# Binding an exposed strand and its flanking loops on purine nucleoside phosphorylase

This site on a Pseudomonadota purine nucleoside phosphorylase poses a mixed chemical problem. An exposed strand offers backbone hydrogen bonds, while the surrounding surface interleaves hydrophobic and charged side chains. A binder has to cover the nonpolar patches without burying polar groups unpaired.

Target sequence: MICEICWLHLVLTNSLMQKIGMMKMIIIGRSFMLTTKTKPILLQPAWKLPANIRAVISTRNNEFNLATHVNDDPNKVMANRQQLRNFLPSDPFWLQQTHSTRVVKADLSKAVPDADASYTTDKGIVCAVMTADCLPILLTNASGDFVAAIHAGWRGLNNDIIAQTILKLSQFSPNDMLAFIGPAINQECFEIGKEVRESFLATDTAIAPFFIPSINNEKFMADLRGIAEYKLYKSGLLPQNITNPKICTKCNHNWFFSYRENPNTGRMASLIWKE

Starting minibinder, 94 residues: DDEDEEEVEEKAAQAIESLKKKIDDVEAGKIGRAHLNVHGKLDNSEIIANRAAKKFKDKEDIEVFPAKFEILRPDEDGKYTVTEAFVGIRIKKK

Backbone model:
């Protein structure tokens, strides 16, 4: 950190300081430059929740990347995470997401686990997933007994991370569960190869309607959020309890990070906790 | 107020233009369904979506989603308030 006296001397000897307000900004800005962080713009799901359940989703606004694994400045990521933390009751229970079906109970006393979903019945524990096109799915129930967060790309979705998560919550009736499918890539933006479609159909032929032909030969447009709705329903959720606003990350890349739009993009988080 | 009506008029026109393009793609068979997200001030966003969708309701199967995101924006003191929202419009082939 440059000391105040040395900074003032450097600025006063520079022709830039003859512009109105530059010295005032630099002197006042010592604290400004070192302590000012861009506050995030957040989404609150329009999701009818029990009074004790909170959920928020971050956006790309103000370059608010939360991921440590996408070759971004680690100091910027930590500052962004601290800004997010100020809104939360605790640090998010981050996951090292591997496109698996692994579901863990959130436990802040342990190292960040390899998993793609977490859940808790404890107050003040923040379940979190990071995405840039993959499905973020938030779960609770009408009584507010638990929260869960699921990261589902096509592999995890096909291998049924939704059912695995609901199985971990088998003490609770699926009929009372509430699901929210956050910002993700929509069918009109998500071209896949024939082999991905074949993999889904090998698992369950009823999924066929969620694919339509692409204009590119032997390619298909996949409705991942529609498949997620179907799998939630198959797991016992009532259709009226599945909220899917269908906001596309790629179509709205001014609001959301999208991997399909830019492979070097950041990640936003979807977070849910019990109060 | 007059500022709210100006936003509704402008953004509804933009949404109608975007909707027309997506309807053309659905009719051409390029996609089986499409979605448009409408953004605006809290109470205006749903009015914008409904006005845009109404333009095409005689010709297409169009649904305005009641579920939306509310946008939390920090004020000058860092306090978060809800001032804006997203609302979705779905178009599917009849």
């Amino acid at each position: 950190m440059i000391c105040e006296i040395c900074w003032l001397h450097l600025v006063l000897t520079n022709s830039l300081m003859q512009k109105i307000g530059m010295m005032k900004m630099i002197i006042i800005g010592r604290s400004f430059m070192l302590t000012t962080k861009t506050k995030p713009i957040l989404l609150q799901p329009a999701w009818k929740l029990p009074a004790n359940i909170r959920a928020v989703i971050s956006t790309r606004n103000n370059e608010f990347n939360l991921a440590t694994h996408v070759n971004d400045d680690p100091n910027k990521v930590m500052a962004n995470r601290q800004q997010l933390r100020n809104f939360l009751p605790s640090d998010p229970f981050w996951l090292q997401q591997t496109h698996s079906t692994r579901v863990v109970k959130a436990d802040l006393s342990k190292a960040v686990p390899d998993a793609d979903a977490s859940y808790t019945t404890d107050k003040g524990i923040v379940c979190a997933v990071m995405t840039a096109d993959c499905l973020p799915i938030l779960l609770t129930n009408a009584s507010g007994d638990f929260v869960a967060a699921i990261h589902a790309g096509w592999r995890g979705l096909n291998n049924d991370i939704i059912a695995q998560t609901i199985l971990k919550l088998s003490q609770f009736s699926p009929n009372d569960m509430l699901a929210f499918i956050g910002p993700a890539i929509n069918q009109e933006c998500f071209e896949i190869g024939k082999e991905v479609r074949e993999s889904f159909l090998a698992t369950d032929t009823a999924i066929a309607p969620f694919f339509i032909p692409s204009i590119n030969n032997e390619k298909f447009m996949a409705d991942l959020r529609g498949i997620a709705e179907y799998k939630l329903y198959k797991s016992g959720l009532l259709p009226q309890n599945i909220t899917n606003p269908k906001i596309c990350t790629k179509c709205n890349h001014n609001w959301f990070f999208s991997y399909r739009e830019n492979p070097n993009t950041g990640r936003m988080a979807s977070l849910i906790w019990k109060e | 107020d007059d500022e709210d009506e100006e936003e509704v008029e402008e953004k509804a026109a933009q949404a109608i233009e975007s909707l027309k393009k997506k309807i053309d793609d659905v009719e051409a068979g390029k996609i089986g369904r499409a979605h448009l997200n409408v953004h605006g001030k809290l109470d205006n966003s749903e009015i914008i979506a409904n006005r845009a969708a109404k333009k095409f309701k005689d010709k297409e199967d169009i649904e305005v989603f009641p579920a939306k995101f509310e946008i939390l924006r920090p004020d000058e003191d860092g306090k978060y308030t809800v001032t804006e929202a997203f609302v979705g419009i779905r178009i599917k082939k009849k």

All structures and changes in binding are computed predictions, unconfirmed by measurement. Each variant is made from, and compared with, the best design so far, called the baseline.

## Strands 3 and 4 and the neighboring loops

The first variant carries Y80R. On binder strand 4, Y80 rests against target P40, L42 and F87 and hydrogen-bonds to the P40 backbone. The edit is predicted to weaken binding greatly. No reliable bound arrangement emerges, probably because a flexible, charged arginine is a poor substitute for a ring on this nonpolar patch.

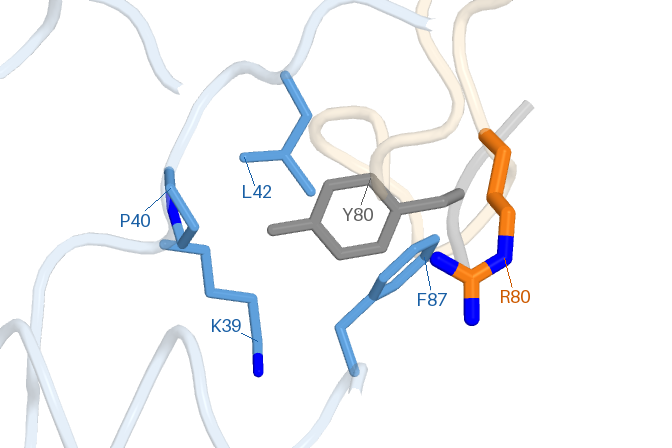
Y80R is overlaid on the baseline pose near target K39, P40, L42 and F87, with the old side chain gray, the new one orange and target residues blue. The close-ups each come from a single predicted structure, whose polar contacts are dashed; the text counts only contacts that most of the models share.

The next variant combines A67T, K68V and Y80E. Binder A67 grazes target A46 and P245, its loop neighbor K68 pairs backbones with target A46, and Y80 covers the target P40 patch. The calculation strongly disfavors the set and cannot place the binder with confidence. Trading the tyrosine for a charge may be enough to explain this, although the loop edits could contribute.

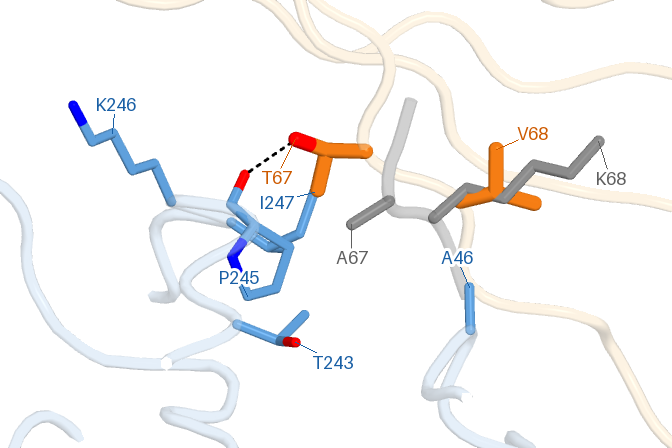
K68V and A67T are shown with target A46, T243, P245, K246 and I247.

F65E, F69S and F86M remove three binder rings. F65, on strand 2, only brushes target P245. F69, on strand 3, sits in a target pocket that includes L43, P45, I57, F180 and I247, while F86, on strand 4, contacts target L43, I247 and W255. Predicted binding is improved, and this variant becomes the baseline.

Binder S69 touches target L43 and hydrogen-bonds to the A46 backbone, M86 lies against target I247, W255 and F256, and E65 makes no lasting contact. Serine may relieve crowding beside the paired strands while adding a polar bond, but its effect is not isolated.

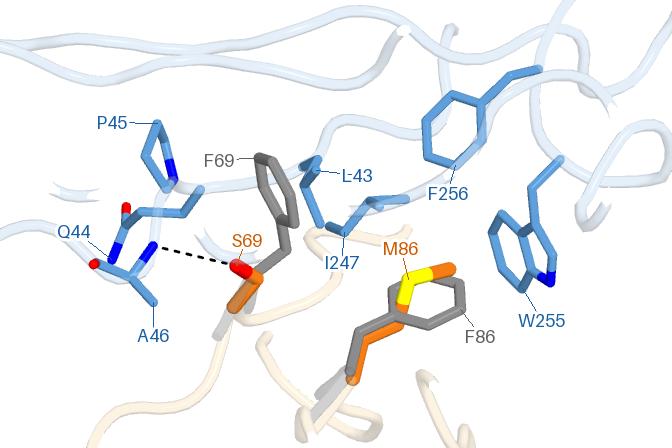
F69S and F86M appear among target L43, A46, I247, W255 and F256.

Y80T puts a short, hydroxyl-bearing residue in place of the binder ring that covers target P40, L42 and F87. The variant is far inferior by the score, with no dependable pose. Since threonine is neutral, unwanted charge cannot explain every loss here. The tyrosine's reach and broad face probably matter.

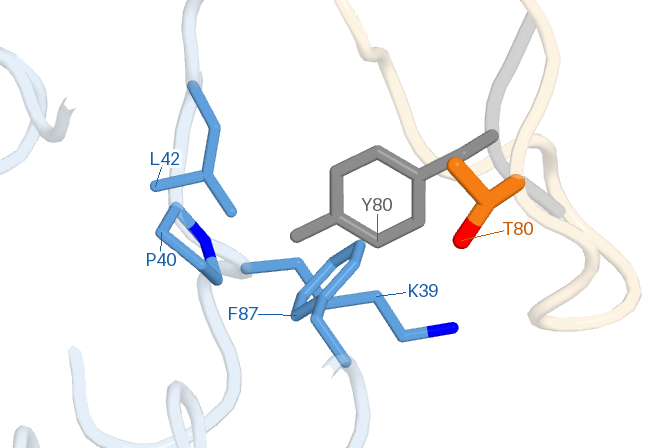
Y80T is shown beside target K39, P40, L42 and F87.

K30L, G32Y, S69Y and P74Y come together. Binder loop residues K30 and G32 skim target I212, and G32 also skims Q187. Binder S69 contacts target L43 and A46, and P74 leans on target K39. Predicted binding is sharply reduced, and the model settles on no convincing complex. Three new tyrosines may crowd the interface, and replacing glycine and proline may also alter the backbone.

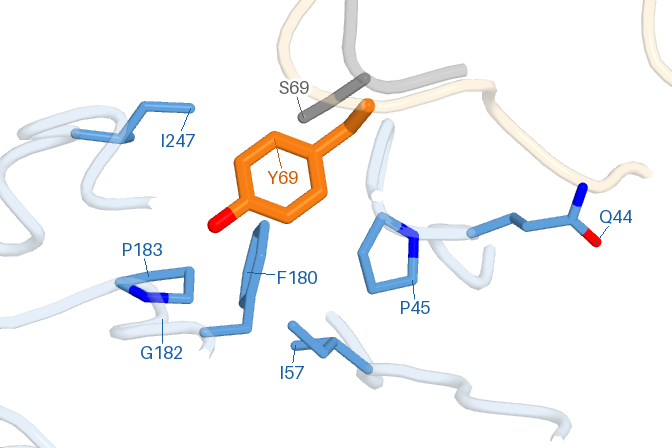
S69Y is drawn with target Q44, P45, I57, F180 and I247.

M86F returns phenylalanine to binder strand 4, where methionine touches target I247, W255 and F256. This single edit is favored by the calculation and joins the baseline. F86 keeps those partners and adds target L43. Nearby, binder I71 gains target L43 and binder E84 gains target W255, though binder E70 loses a hydrogen bond to target Q44.

A rigid ring likely fills this partly aromatic patch better than methionine does. The earlier gain from three edits therefore probably comes despite F86M.

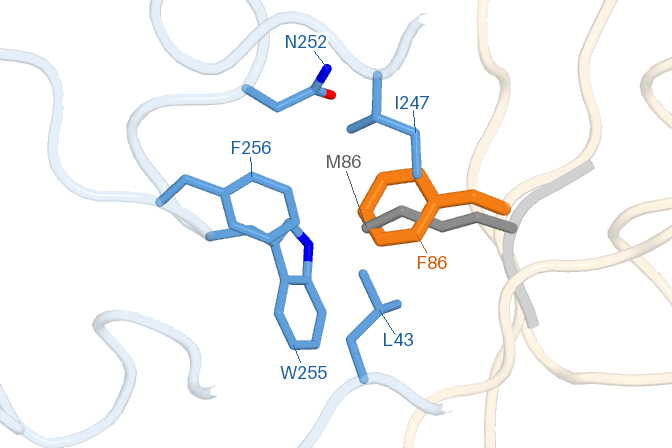
M86F is shown among target L43, I247, N252, W255 and F256.

## Strands 1 and 2 against the target loops

R33V, H35Y and N37L alter binder strand 1, and E65F alters strand 2. Binder R33 forms a salt bridge with target D223 but lies near the like charge of target K246, which binder H35 contacts. Binder N37 touches target I247 and hydrogen-bonds to the backbone of target P245, a residue that binder E65 scarcely reaches. The combination is predicted to strengthen binding greatly, and all four edits are carried forward.

Binder V33 just grazes target E188, while Y35 lies on target K246 and makes a backbone hydrogen bond to E188, as histidine does in the starting design. Binder L37 meets target I247 and N252, and F65 covers target P245 and K246. Binder K68 regains its backbone bond to target A46, although some packing on target L43 and W255 is lost. Less repulsion and more nonpolar coverage around target K246 plausibly outweigh the lost salt bridge, but no single edit can take the credit.

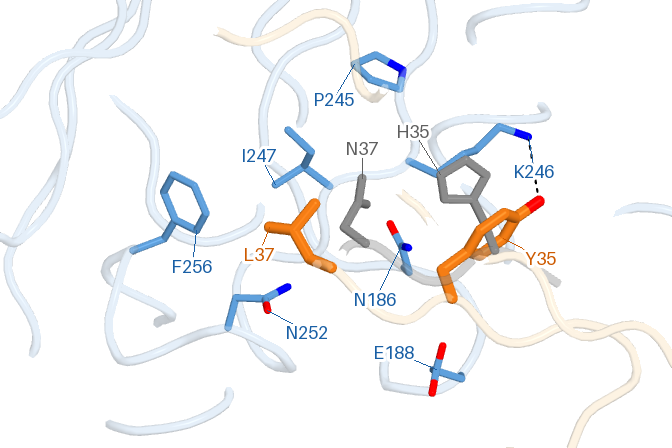
N37L and H35Y appear with target E188, P245, K246, I247 and N252.

## The W255 patch and the paired strands

The next variant carries H39I, F86M and I91K. Binder H39, on strand 1, rests on target W255, and F86 contacts target L43, W255 and F256. Binder I91, on strand 4, has no persistent target partner. The set is computed to be highly unfavorable and yields no trustworthy pose. Methionine is already the poorer choice at position 86, and removing another ring from target W255 may compound the loss.

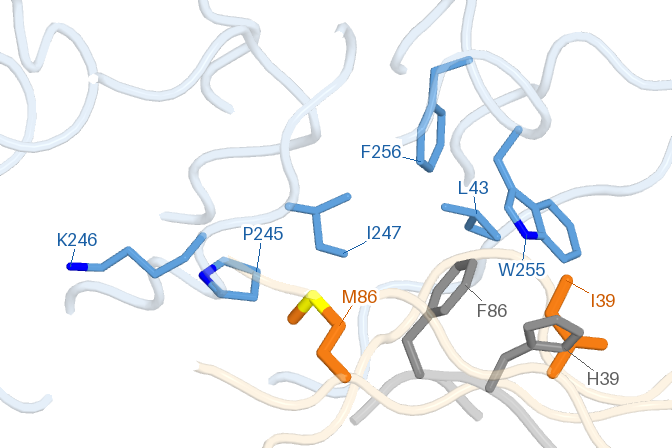
F86M and H39I are superimposed on the baseline pose near target L43, I247, W255 and F256.

I71L, L72Y and G78D follow. On binder strand 3, I71 touches target W255, while L72 pairs backbones with target L42 and lies against L42 and Q44. On strand 4, G78 lightly contacts target K39. Predicted binding is much reduced, leaving the binder's placement uncertain. Reshaped side chains may disturb the strand pairing, or aspartate may not suit the glycine's backbone geometry.

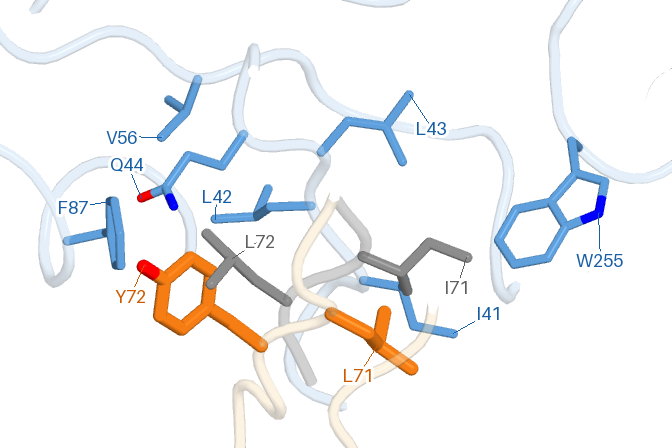
L72Y and I71L are laid onto the baseline pose beside target I41, L42, Q44 and W255.

Another variant introduces K68W, I71F and V82H. Binder K68 bonds to the target A46 backbone and contacts A46 and T243, I71 meets target W255, and V82, on strand 4, brushes target Q44. The calculation strongly disfavors this variant.

Binder F71 reaches target I41, L43 and W255, and H82 hydrogen-bonds to target Q44. However, W68 only skims target A46 and P245, without the backbone bond, and binder E70 loses a hydrogen bond to target Q44. Added packing apparently cannot make up for a disturbed strand edge.

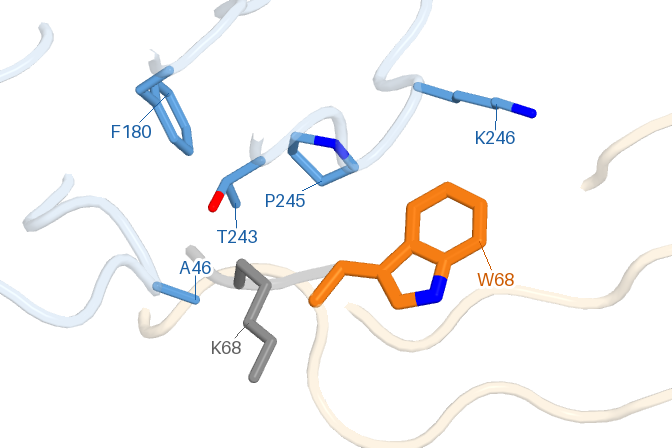
K68W is shown with target A46, F180, T243, P245 and K246.

## The flanks of the sheet

Y35F, F65D and Y80H change three binder rings. Y35 contacts target E188 and K246, F65 covers target P245 and K246, and Y80 spans target K39, P40, L42 and F87. By the score, the result is far inferior.

Binder F35 keeps target K246 but loses the E188 bond, and D65 has no stable contact. H80 retains the bond to target P40 but packs only against F87, and binder K68 releases target A46. Thinner coverage on both flanks is a likely cause.

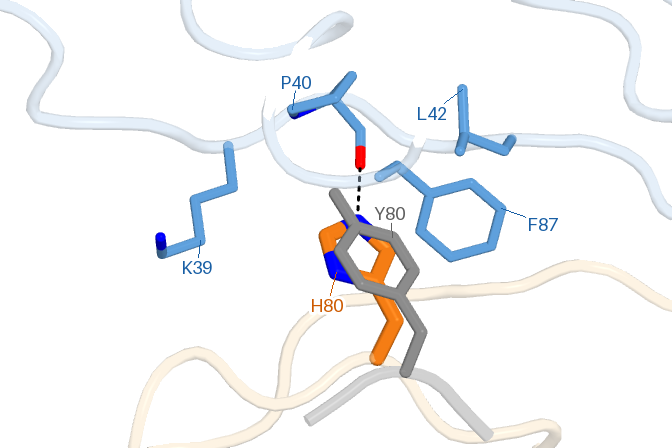
Y80H appears beside target K39, P40, L42 and F87.

L72W, R73L and G78E replace binder residues that, respectively, pair with target L42, rest on target I41 and graze target K39. These edits are predicted to weaken binding severely. With no credible pose, contacts cannot explain the result, although this is again a variant that enlarges L72 and makes G78 acidic.

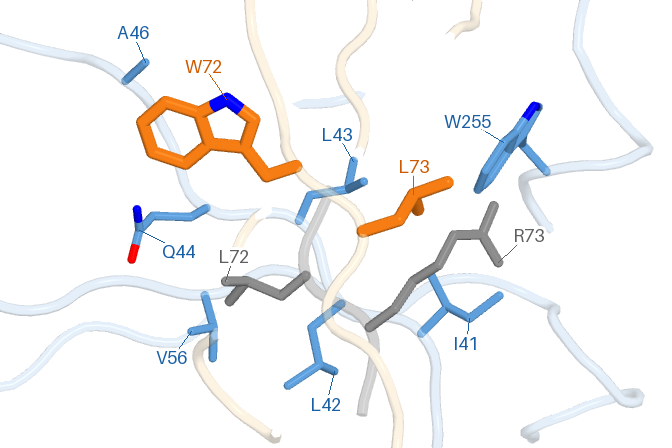
L72W and R73L are overlaid on the baseline pose near target I41, L42, L43 and Q44.

L37F enlarges the binder strand 1 leucine that contacts target I247 and N252. Predicted binding is reduced. F37 lies on target P245, K246 and I247, while binder F65 loses its hold on P245 and K246. The two rings seem to compete for one surface, whereas leucine leaves room for its neighbor.

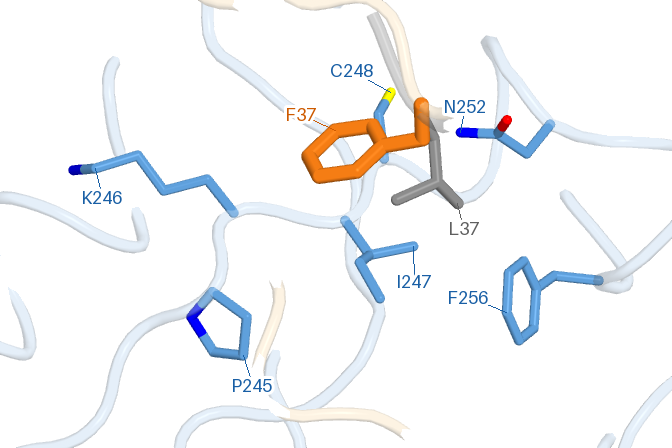
L37F is drawn with target P245, K246, I247 and N252.

K22M, H39L and S69Q are tested together. K22, on binder helix 1, forms a salt bridge with target E188, and H39 contacts target W255. Binder S69 sits loosely near target Q44, A46, F180, P245 and I247. The variant is computed to be very unfavorable, with no well-defined complex. The lost charge pair, the missing ring and the longer polar side chain could each contribute.

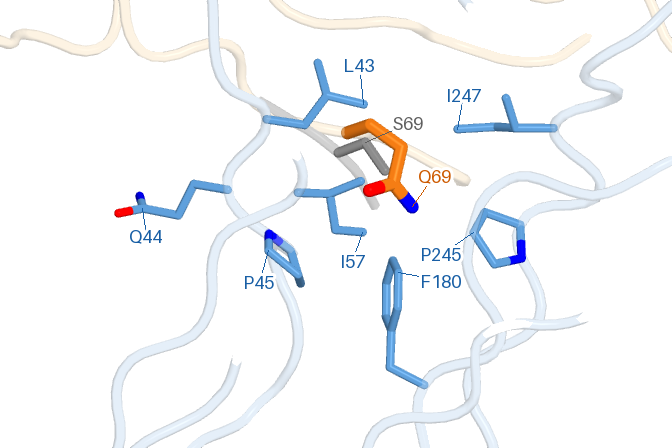
S69Q is shown among target L43, Q44, P45, F180 and I247.

## The whole interface

The best design is the baseline established by R33V, H35Y, N37L and E65F. Its net differences from the start are R33V, H35Y, N37L and F69S. Its predicted binding is far better than the start's, and its interface is modelled with confidence.

Final sequence: DDEDEEEVEEKAAQAIESLKKKIDDVEAGKIGVAYLLVHGKLDNSEIIANRAAKKFKDKEDIEVFPAKSEILRPDEDGKYTVTEAFVGIRIKKK

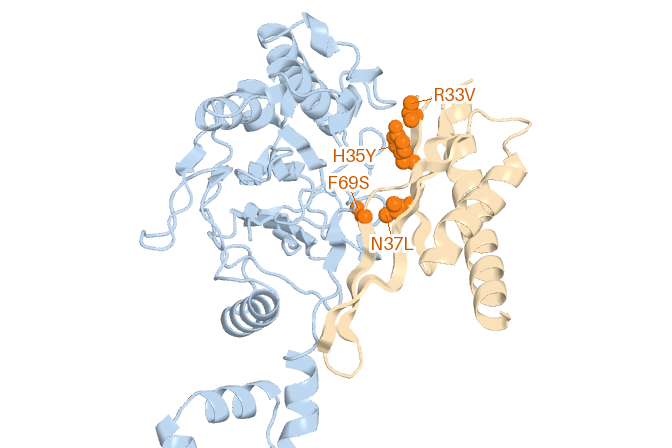
The final complex shows the target in pale blue and the binder in pale orange, with side chains that differ from the start as orange spheres.

The predictions favor a binder that pairs the backbone of K68, E70 and L72 with target A46, Q44 and L42 and surrounds that pairing with well-fitted side chains. Single edits support tyrosine at binder position 80 for the target P40 patch, phenylalanine over methionine at 86 for the target W255 patch, and leucine over phenylalanine at 37.

Combined edits suggest, less firmly, a small serine at binder position 69, a neutral residue at 33 and rings at 35 and 65 around target K246. They also support keeping binder H39 and I71 on target W255, and binder K22 beside target E188. The calculations disfavor charged or short replacements for binder Y80, rings that compete for one patch, and combinations that add bulk along the paired strand.